The target was the FlgN protein from Sporomusa, possibly a single domain of it.

Target sequence: MGQGEDARSCLQRKLEILEEIAAKTETLCRFIPDRKMTGIGRVLRERNVLIDALAAVNAELTGTLAWKSVPDIEPLRQEAAGKQRQILERSRQVLQQAIEEKACIAAELKKSRVHRQVRNQYVTPYKSMLPGCRFNKKG

Starting nanobody, numbered sequentially along the chain: EVQLVESGGGVVQPGGSLRLSCVASRIIFGLSTMAWYRQTPGNQRDWLATIRRTGSANYADSVKGRFTVSRDNAKNTVYLQMNSLRPEDTALYYCRDRIHNYWGQGTLVTVSS

This is the structural model for those sequences.
Amino acid sequence: MGQGEDARSCLQRKLEILEEIAAKTETLCRFIPDRKMTGIGRVLRERNVLIDALAAVNAELTGTLAWKSVPDIEPLRQEAAGKQRQILERSRQVLQQAIEEKACIAAELKKSRVHRQVRNQYVTPYKSMLPGCRFNKKG
Amino acid sequence: EVQLVESGGGVVQPGGSLRLSCVASRIIFGLSTMAWYRQTPGNQRDWLATIRRTGSANYADSVKGRFTVSRDNAKNTVYLQMNSLRPEDTALYYCRDRIHNYWGQGTLVTVSS
């Protein structure tokens, strides 16, 4: 258990976690327009684990009262805060991109379904199932 | 539920060399930022080296030039090459996943004259 870990070491771990989140977020940015659905699912799960790790280290930092006595800690605190803000903003941008791509896929599937119905003139009712592409959680 | 297992410890004469290994099992996400620590009885664990996913490494002054950390991402393994060993390097050596805060059980290195 890292209960004796000092504030500098915790902040350094926070920066390391944030860097990993940033890398996974950029991977999402590349996968979304290519519709790599299995990869998107995997990276989202990996990113969620990293977000849990970030929450844990933030709780450690909140619970440690000795941080004010650590020499030259303020630049490291500011660096971590700045990086976290950048990642939150980048995450918002990538999420918006994902929402737009999901809407695009849905429109393409509706257009394809309408085309098949026009060809067949007599379409029996069927369940609301989308043929073709599926989002897979695991390979 | 990553498990870290260190190996390669043992007894070596001063000036000798050892290579420690740390294998991560049940990894789904690949090996992250990893570090080596050591501990002598009655003391806190001392940081020795960190290696990032990219292979970039940092070292404590006490081991710089003598110890080298490396990684093989395909094998989910991190190594600590220890050269020019001294009796004061006698310790229990730990591998740590710094991102997810997992520790191994340690491997003992004894440097005896």

Every structure and outcome described here was computed, and no binding was measured in an experiment.

The first variant carried T33V in CDR1 of the binder and gave a predicted gain in binding over the starting design. T33 had rested against the target's E16, and valine kept that contact. Nearby, the binder's F29 reached the target's L50, and the binder's S32 met the target's E20. Valine has nearly the shape of threonine, with a methyl group in place of the hydroxyl, so it may have suited the nonpolar stem of E16 better and let the loop settle against the helices. T33V was carried forward.

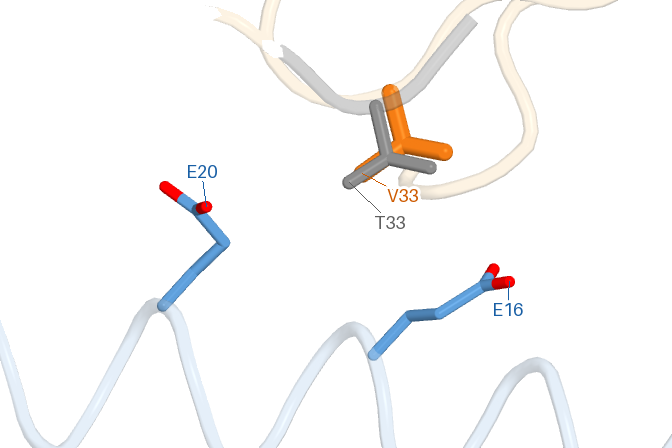
T33V is shown with target residues E16 and E20, with the old side chain in gray, the new one in orange and the target's residues in blue. These views use one predicted model apiece and draw its polar contacts as dashes; a bond that most other predictions lack is treated as absent in the text.

N101Q, in CDR3, produced a large predicted loss relative to the T33V design. N101 had lain against the target's R13, whereas the glutamine variant could not be placed on the target with confidence. The mutation preserved the amide and added only one methylene group, which suggested that this position was sensitive to how far the side chain reached. N101 was retained.

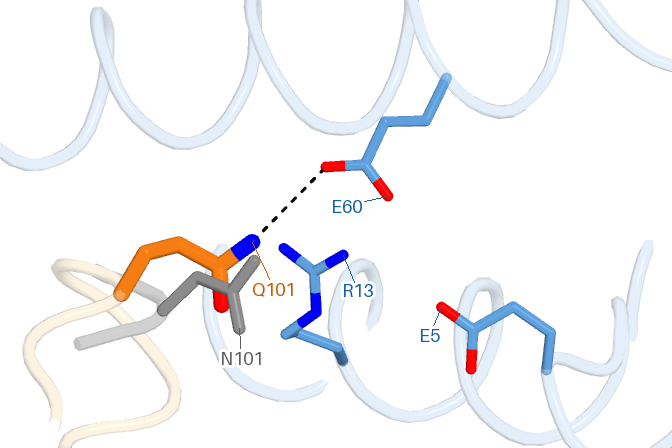
N101Q is shown with target residues E5, R13 and E60.

Returning to CDR1, V33K also led to a large predicted loss. V33 had been in contact with the target's E16, and a lysine might in principle have paired with that carboxylate, but the prediction yielded no reliable complex. Both threonine and valine are short and branched, so the site probably favored a compact side chain over a long, flexible, charged one. Valine stayed at position 33.

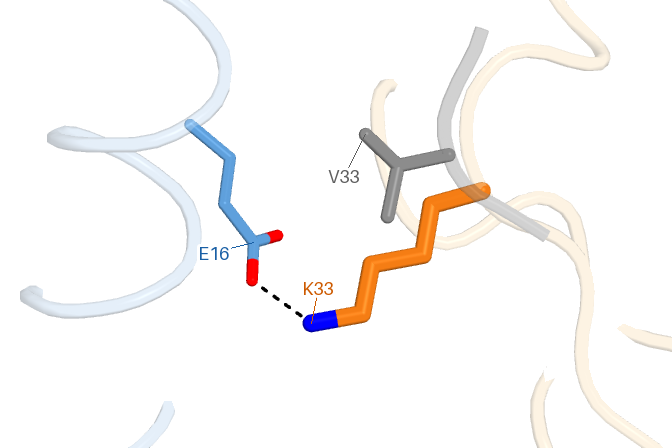
V33K is shown with target residue E16.

With N101D, the predicted loss against the best design so far was again large. Aspartate preserved the CDR3 contact with the target's R13, added a salt bridge to it and formed a hydrogen bond to the backbone of the target's G2. However, it also put a negative charge near the target's E5, and the binder's S32 lost touch with the target's E20. Repulsion from E5 may have outweighed the new bonds. Since aspartate is about the size of asparagine, length could not be the only constraint here. The mutation was dropped.

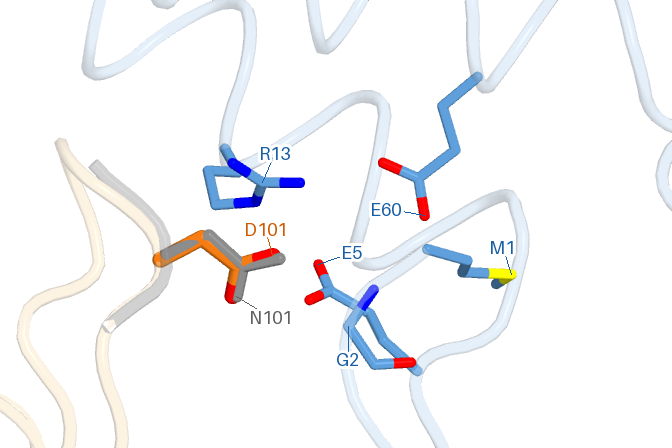
N101D is shown with target residues M1, G2, E5, R13 and E60.

A large predicted loss followed from I99M in CDR3. I99 had been seated against the target's E16 and I17, and with methionine no dependable binding arrangement emerged. Both side chains are hydrophobic, but methionine is longer, unbranched and more flexible. The result suggested that the shape of isoleucine mattered for the fit to this helix, and I99 was kept.

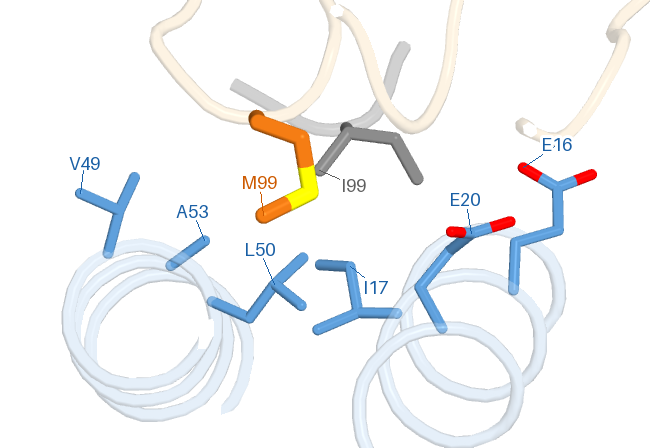
I99M is shown with target residues E16, I17, E20, V49, L50 and A53.

The next variant combined F29L in CDR1 with R52Y in CDR2 and showed a large predicted loss. In the best design so far, F29 lay across the target's E46, V49 and L50, while R52 formed a salt bridge with the target's E19. The double mutant had no trustworthy placement on the target. Leucine offers less surface than a phenyl ring, and tyrosine cannot supply the positive charge of arginine. Either change could have been responsible, and neither was carried forward.

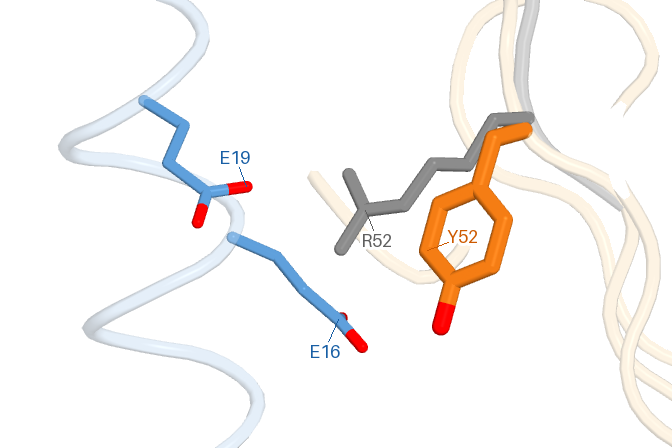
R52Y is shown with target residues E16 and E19, with the variant laid onto the earlier design's pose.

Two CDR1 mutations, I28T and S32Y, together brought a predicted gain. I28 had only grazed the target's V49, and T28 made no lasting contact. S32 had touched the target's E20 alone, whereas Y32 reached both E20 and L50. The binder's F29 also shifted, giving up the target's L50 and meeting R45. A tyrosine ring can cover both a leucine and the stem of a glutamate, which made it a plausible source of the gain, although this variant did not separate its effect from that of I28T. Both mutations joined T33V in the best design so far.

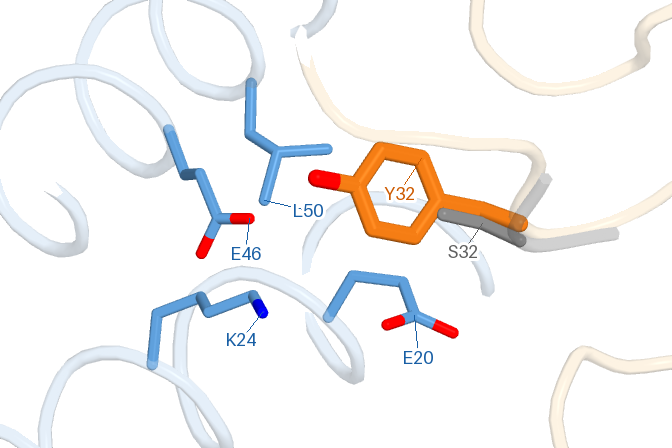
S32Y is shown with target residues E20, K24, E46 and L50.

N101Q was then tested on this updated background, where it once more gave a large predicted loss. This time a complex could be modelled. Q101 stayed against the target's R13 and formed a hydrogen bond with it, but the backbone hydrogen bond from the binder's R98 to R13 disappeared. The longer side chain may have disturbed the way CDR3 met the helix, although one exchanged hydrogen bond did not readily explain a loss of this size. Asparagine remained in place.

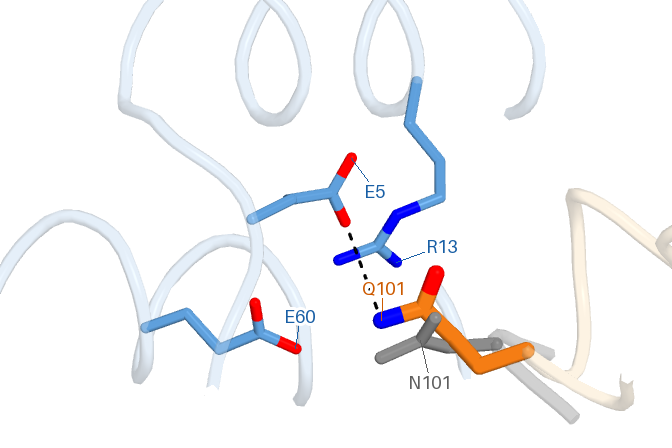
N101Q is shown with target residues E5, R13 and E60.

Pairing R96Y with I99L in CDR3 resulted in a large predicted loss. R96 had formed a salt bridge with the target's E5 while lying near the similarly charged R13, and I99 had contacted the target's E16 and I17. With both replaced, the position of the binder became uncertain. Tyrosine removed a charge and introduced a bulky ring, while leucine moved the branch point of the side chain at position 99. The result was consistent with the shape preference suggested by I99M, but it could not be assigned to either mutation. Both were discarded.

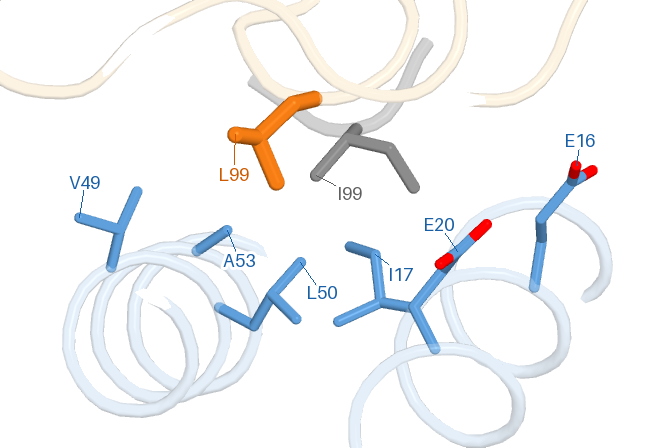
I99L is shown with target residues E16, I17, E20, V49, L50 and A53.

For Y32H in CDR1, the outcome was a predicted loss. Y32 had covered the target's E20 and L50. Histidine still touched L50, but its contact with E20 became a hydrogen bond. The smaller, more polar ring probably covered this patch less well, and the new bond apparently did not compensate. As a single mutation, it showed that the identity of residue 32 mattered in its own right. Tyrosine was retained.

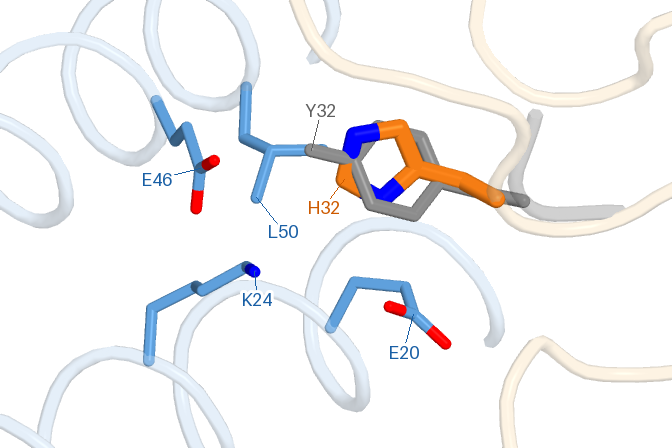
Y32H is shown with target residues E20, K24, E46 and L50.

R98F, in CDR3, caused a large predicted loss. R98 had lain along the target's R13 and E16, with a salt bridge to E16 and a backbone hydrogen bond to R13. No confident model of the complex was obtained with phenylalanine. An aromatic ring provides packing surface but lacks the charge and flexible reach of arginine, so it was probably a poor match for this highly charged stretch of helix. R98 was kept.

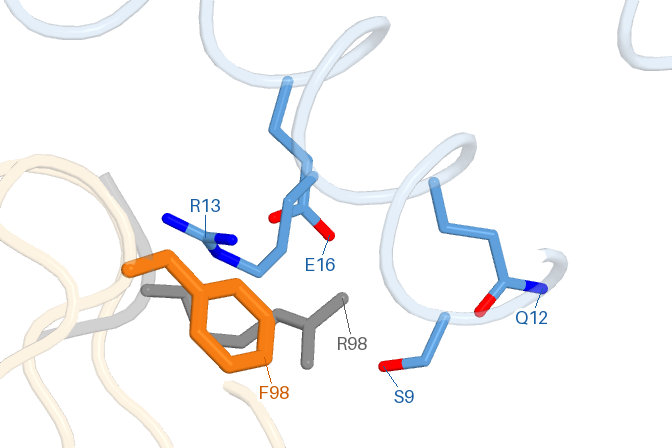
R98F is shown with target residues S9, Q12, R13 and E16, with the variant laid onto the earlier design's pose.

A variant bearing F29Q in CDR1 and N101W in CDR3 registered a large predicted loss. F29 had spanned the target's R45, E46 and V49, and N101 had adjoined the target's R13, but the variant found no well-defined position on the target. Glutamine replaced a broad nonpolar ring with a polar group, while tryptophan added bulk where even glutamine had been poorly tolerated. Their contributions could not be separated, and neither was adopted.

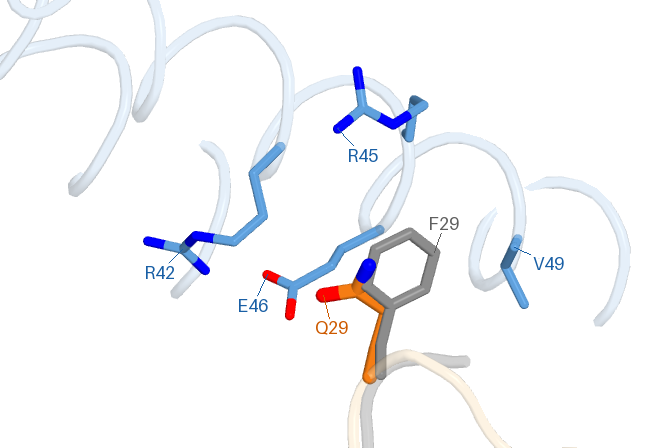
F29Q is shown with target residues R42, R45, E46 and V49, with the variant laid onto the earlier design's pose.

The same two positions were changed in F29N with N101Q, and the predicted loss was likewise large. The model was too uncertain to show what replaced the contacts of F29 with the target's R45, E46 and V49, or of N101 with the target's R13. A small, polar asparagine seemed unlikely to cover the surface that the phenyl ring had occupied. However, N101Q alone had already produced a large predicted loss on this background, so the variant said little about position 29. The best design so far was unchanged.

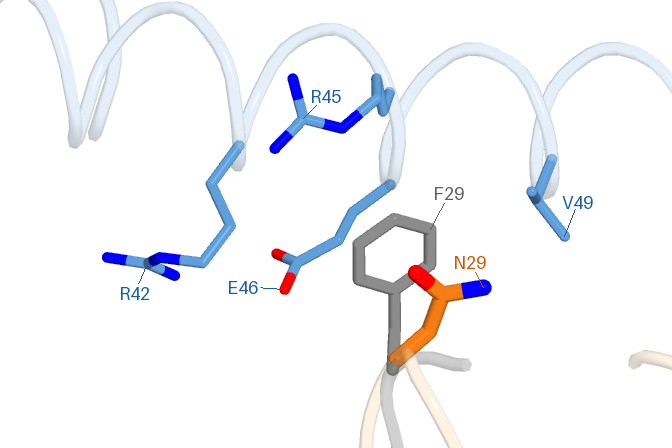
F29N is shown with target residues R42, R45, E46 and V49.

The single CDR3 mutation R96H yielded a predicted gain. R96 had paired with the target's E5 but had also held a positive charge near the target's R13, whereas H96 only brushed these two residues. The binder's R98 took over the salt bridge to E5 and lost its backbone hydrogen bond to R13, so that bond was evidently dispensable here. In CDR1, Y32 gained a hydrogen bond to the target's E46, and V33 reached the target's E20. A shorter, largely neutral histidine may have eased the crowding of positive charge around R13 and allowed both loops to seat better. R96H was carried forward.

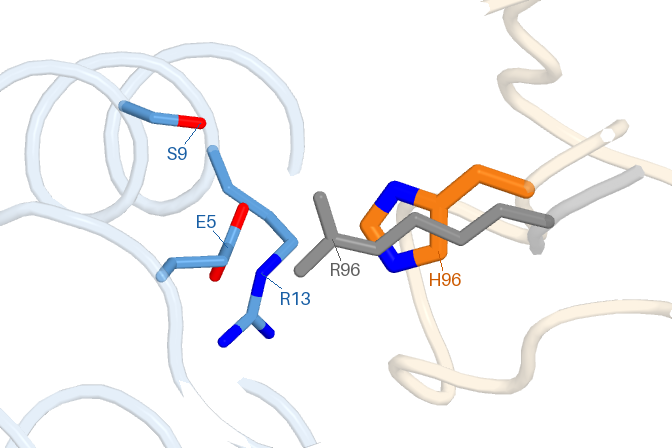
R96H is shown with target residues E5, S9 and R13.

Combining Y32G in CDR1 with R53K in CDR2 gave a predicted loss against the R96H design. Y32 had contacted the target's E20 and L50 and formed a hydrogen bond with E46, whereas glycine made no persistent contact. The binder's F29 also lost a contact with the target's R42. At position 53, lysine left a positive charge near the target's K24, just as arginine had. Removal of the tyrosine ring was the likelier cause, in line with Y32H, although the two mutations were not tested separately. Neither was kept.

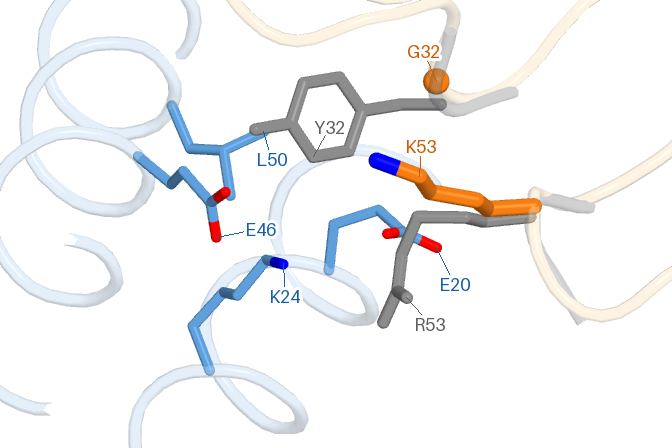
Y32G and R53K are shown with target residues E20, K24, E46 and L50.

The best design overall carried I28T, S32Y, T33V and R96H. It showed a large predicted gain over the starting nanobody, and its interface was modelled with moderate confidence.

Final sequence: EVQLVESGGGVVQPGGSLRLSCVASRITFGLYVMAWYRQTPGNQRDWLATIRRTGSANYADSVKGRFTVSRDNAKNTVYLQMNSLRPEDTALYYCHDRIHNYWGQGTLVTVSS

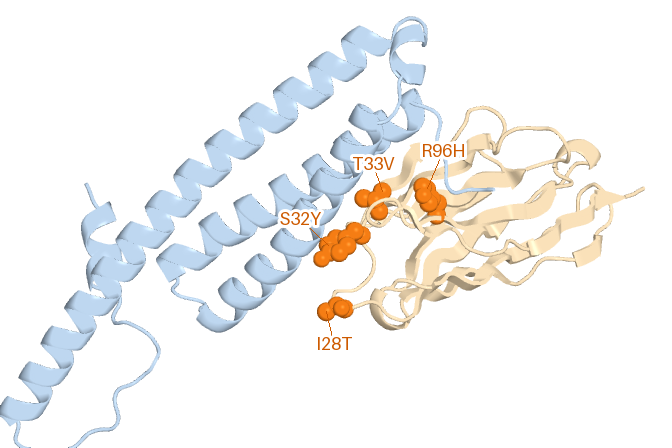
The whole final complex is shown with the target in pale blue, the binder in pale orange and the side chains that differ from the start as orange spheres.

Taken together, the predictions favored a binder that covered the target's helices with aromatic and compact nonpolar side chains and met its glutamates with well-placed arginines. In CDR1, they favored tyrosine at position 32, against the target's E20 and L50 and hydrogen-bonded to E46, and valine at position 33, against E16 and E20. The binder's F29 covered the target's R42, R45, E46 and V49, and its R52 in CDR2 paired with the target's E19. Both appeared worth keeping, although they were only ever replaced alongside other mutations.

In CDR3, the predictions favored arginine at position 98 for salt bridges with the target's E5 and E16, isoleucine at position 99 against I17 and L50, and a small, neutral asparagine at position 101 beside R13. At position 96, also near R13, histidine was preferred to arginine. The changes to avoid were a smaller side chain at 32, a long charged one at 33, an uncharged ring at 98, an unbranched one at 99, and a longer or acidic one at 101. A new hydrogen bond or salt bridge did not ensure a predicted gain, and appeared to count for less than the fit of the side chain and the charges around it.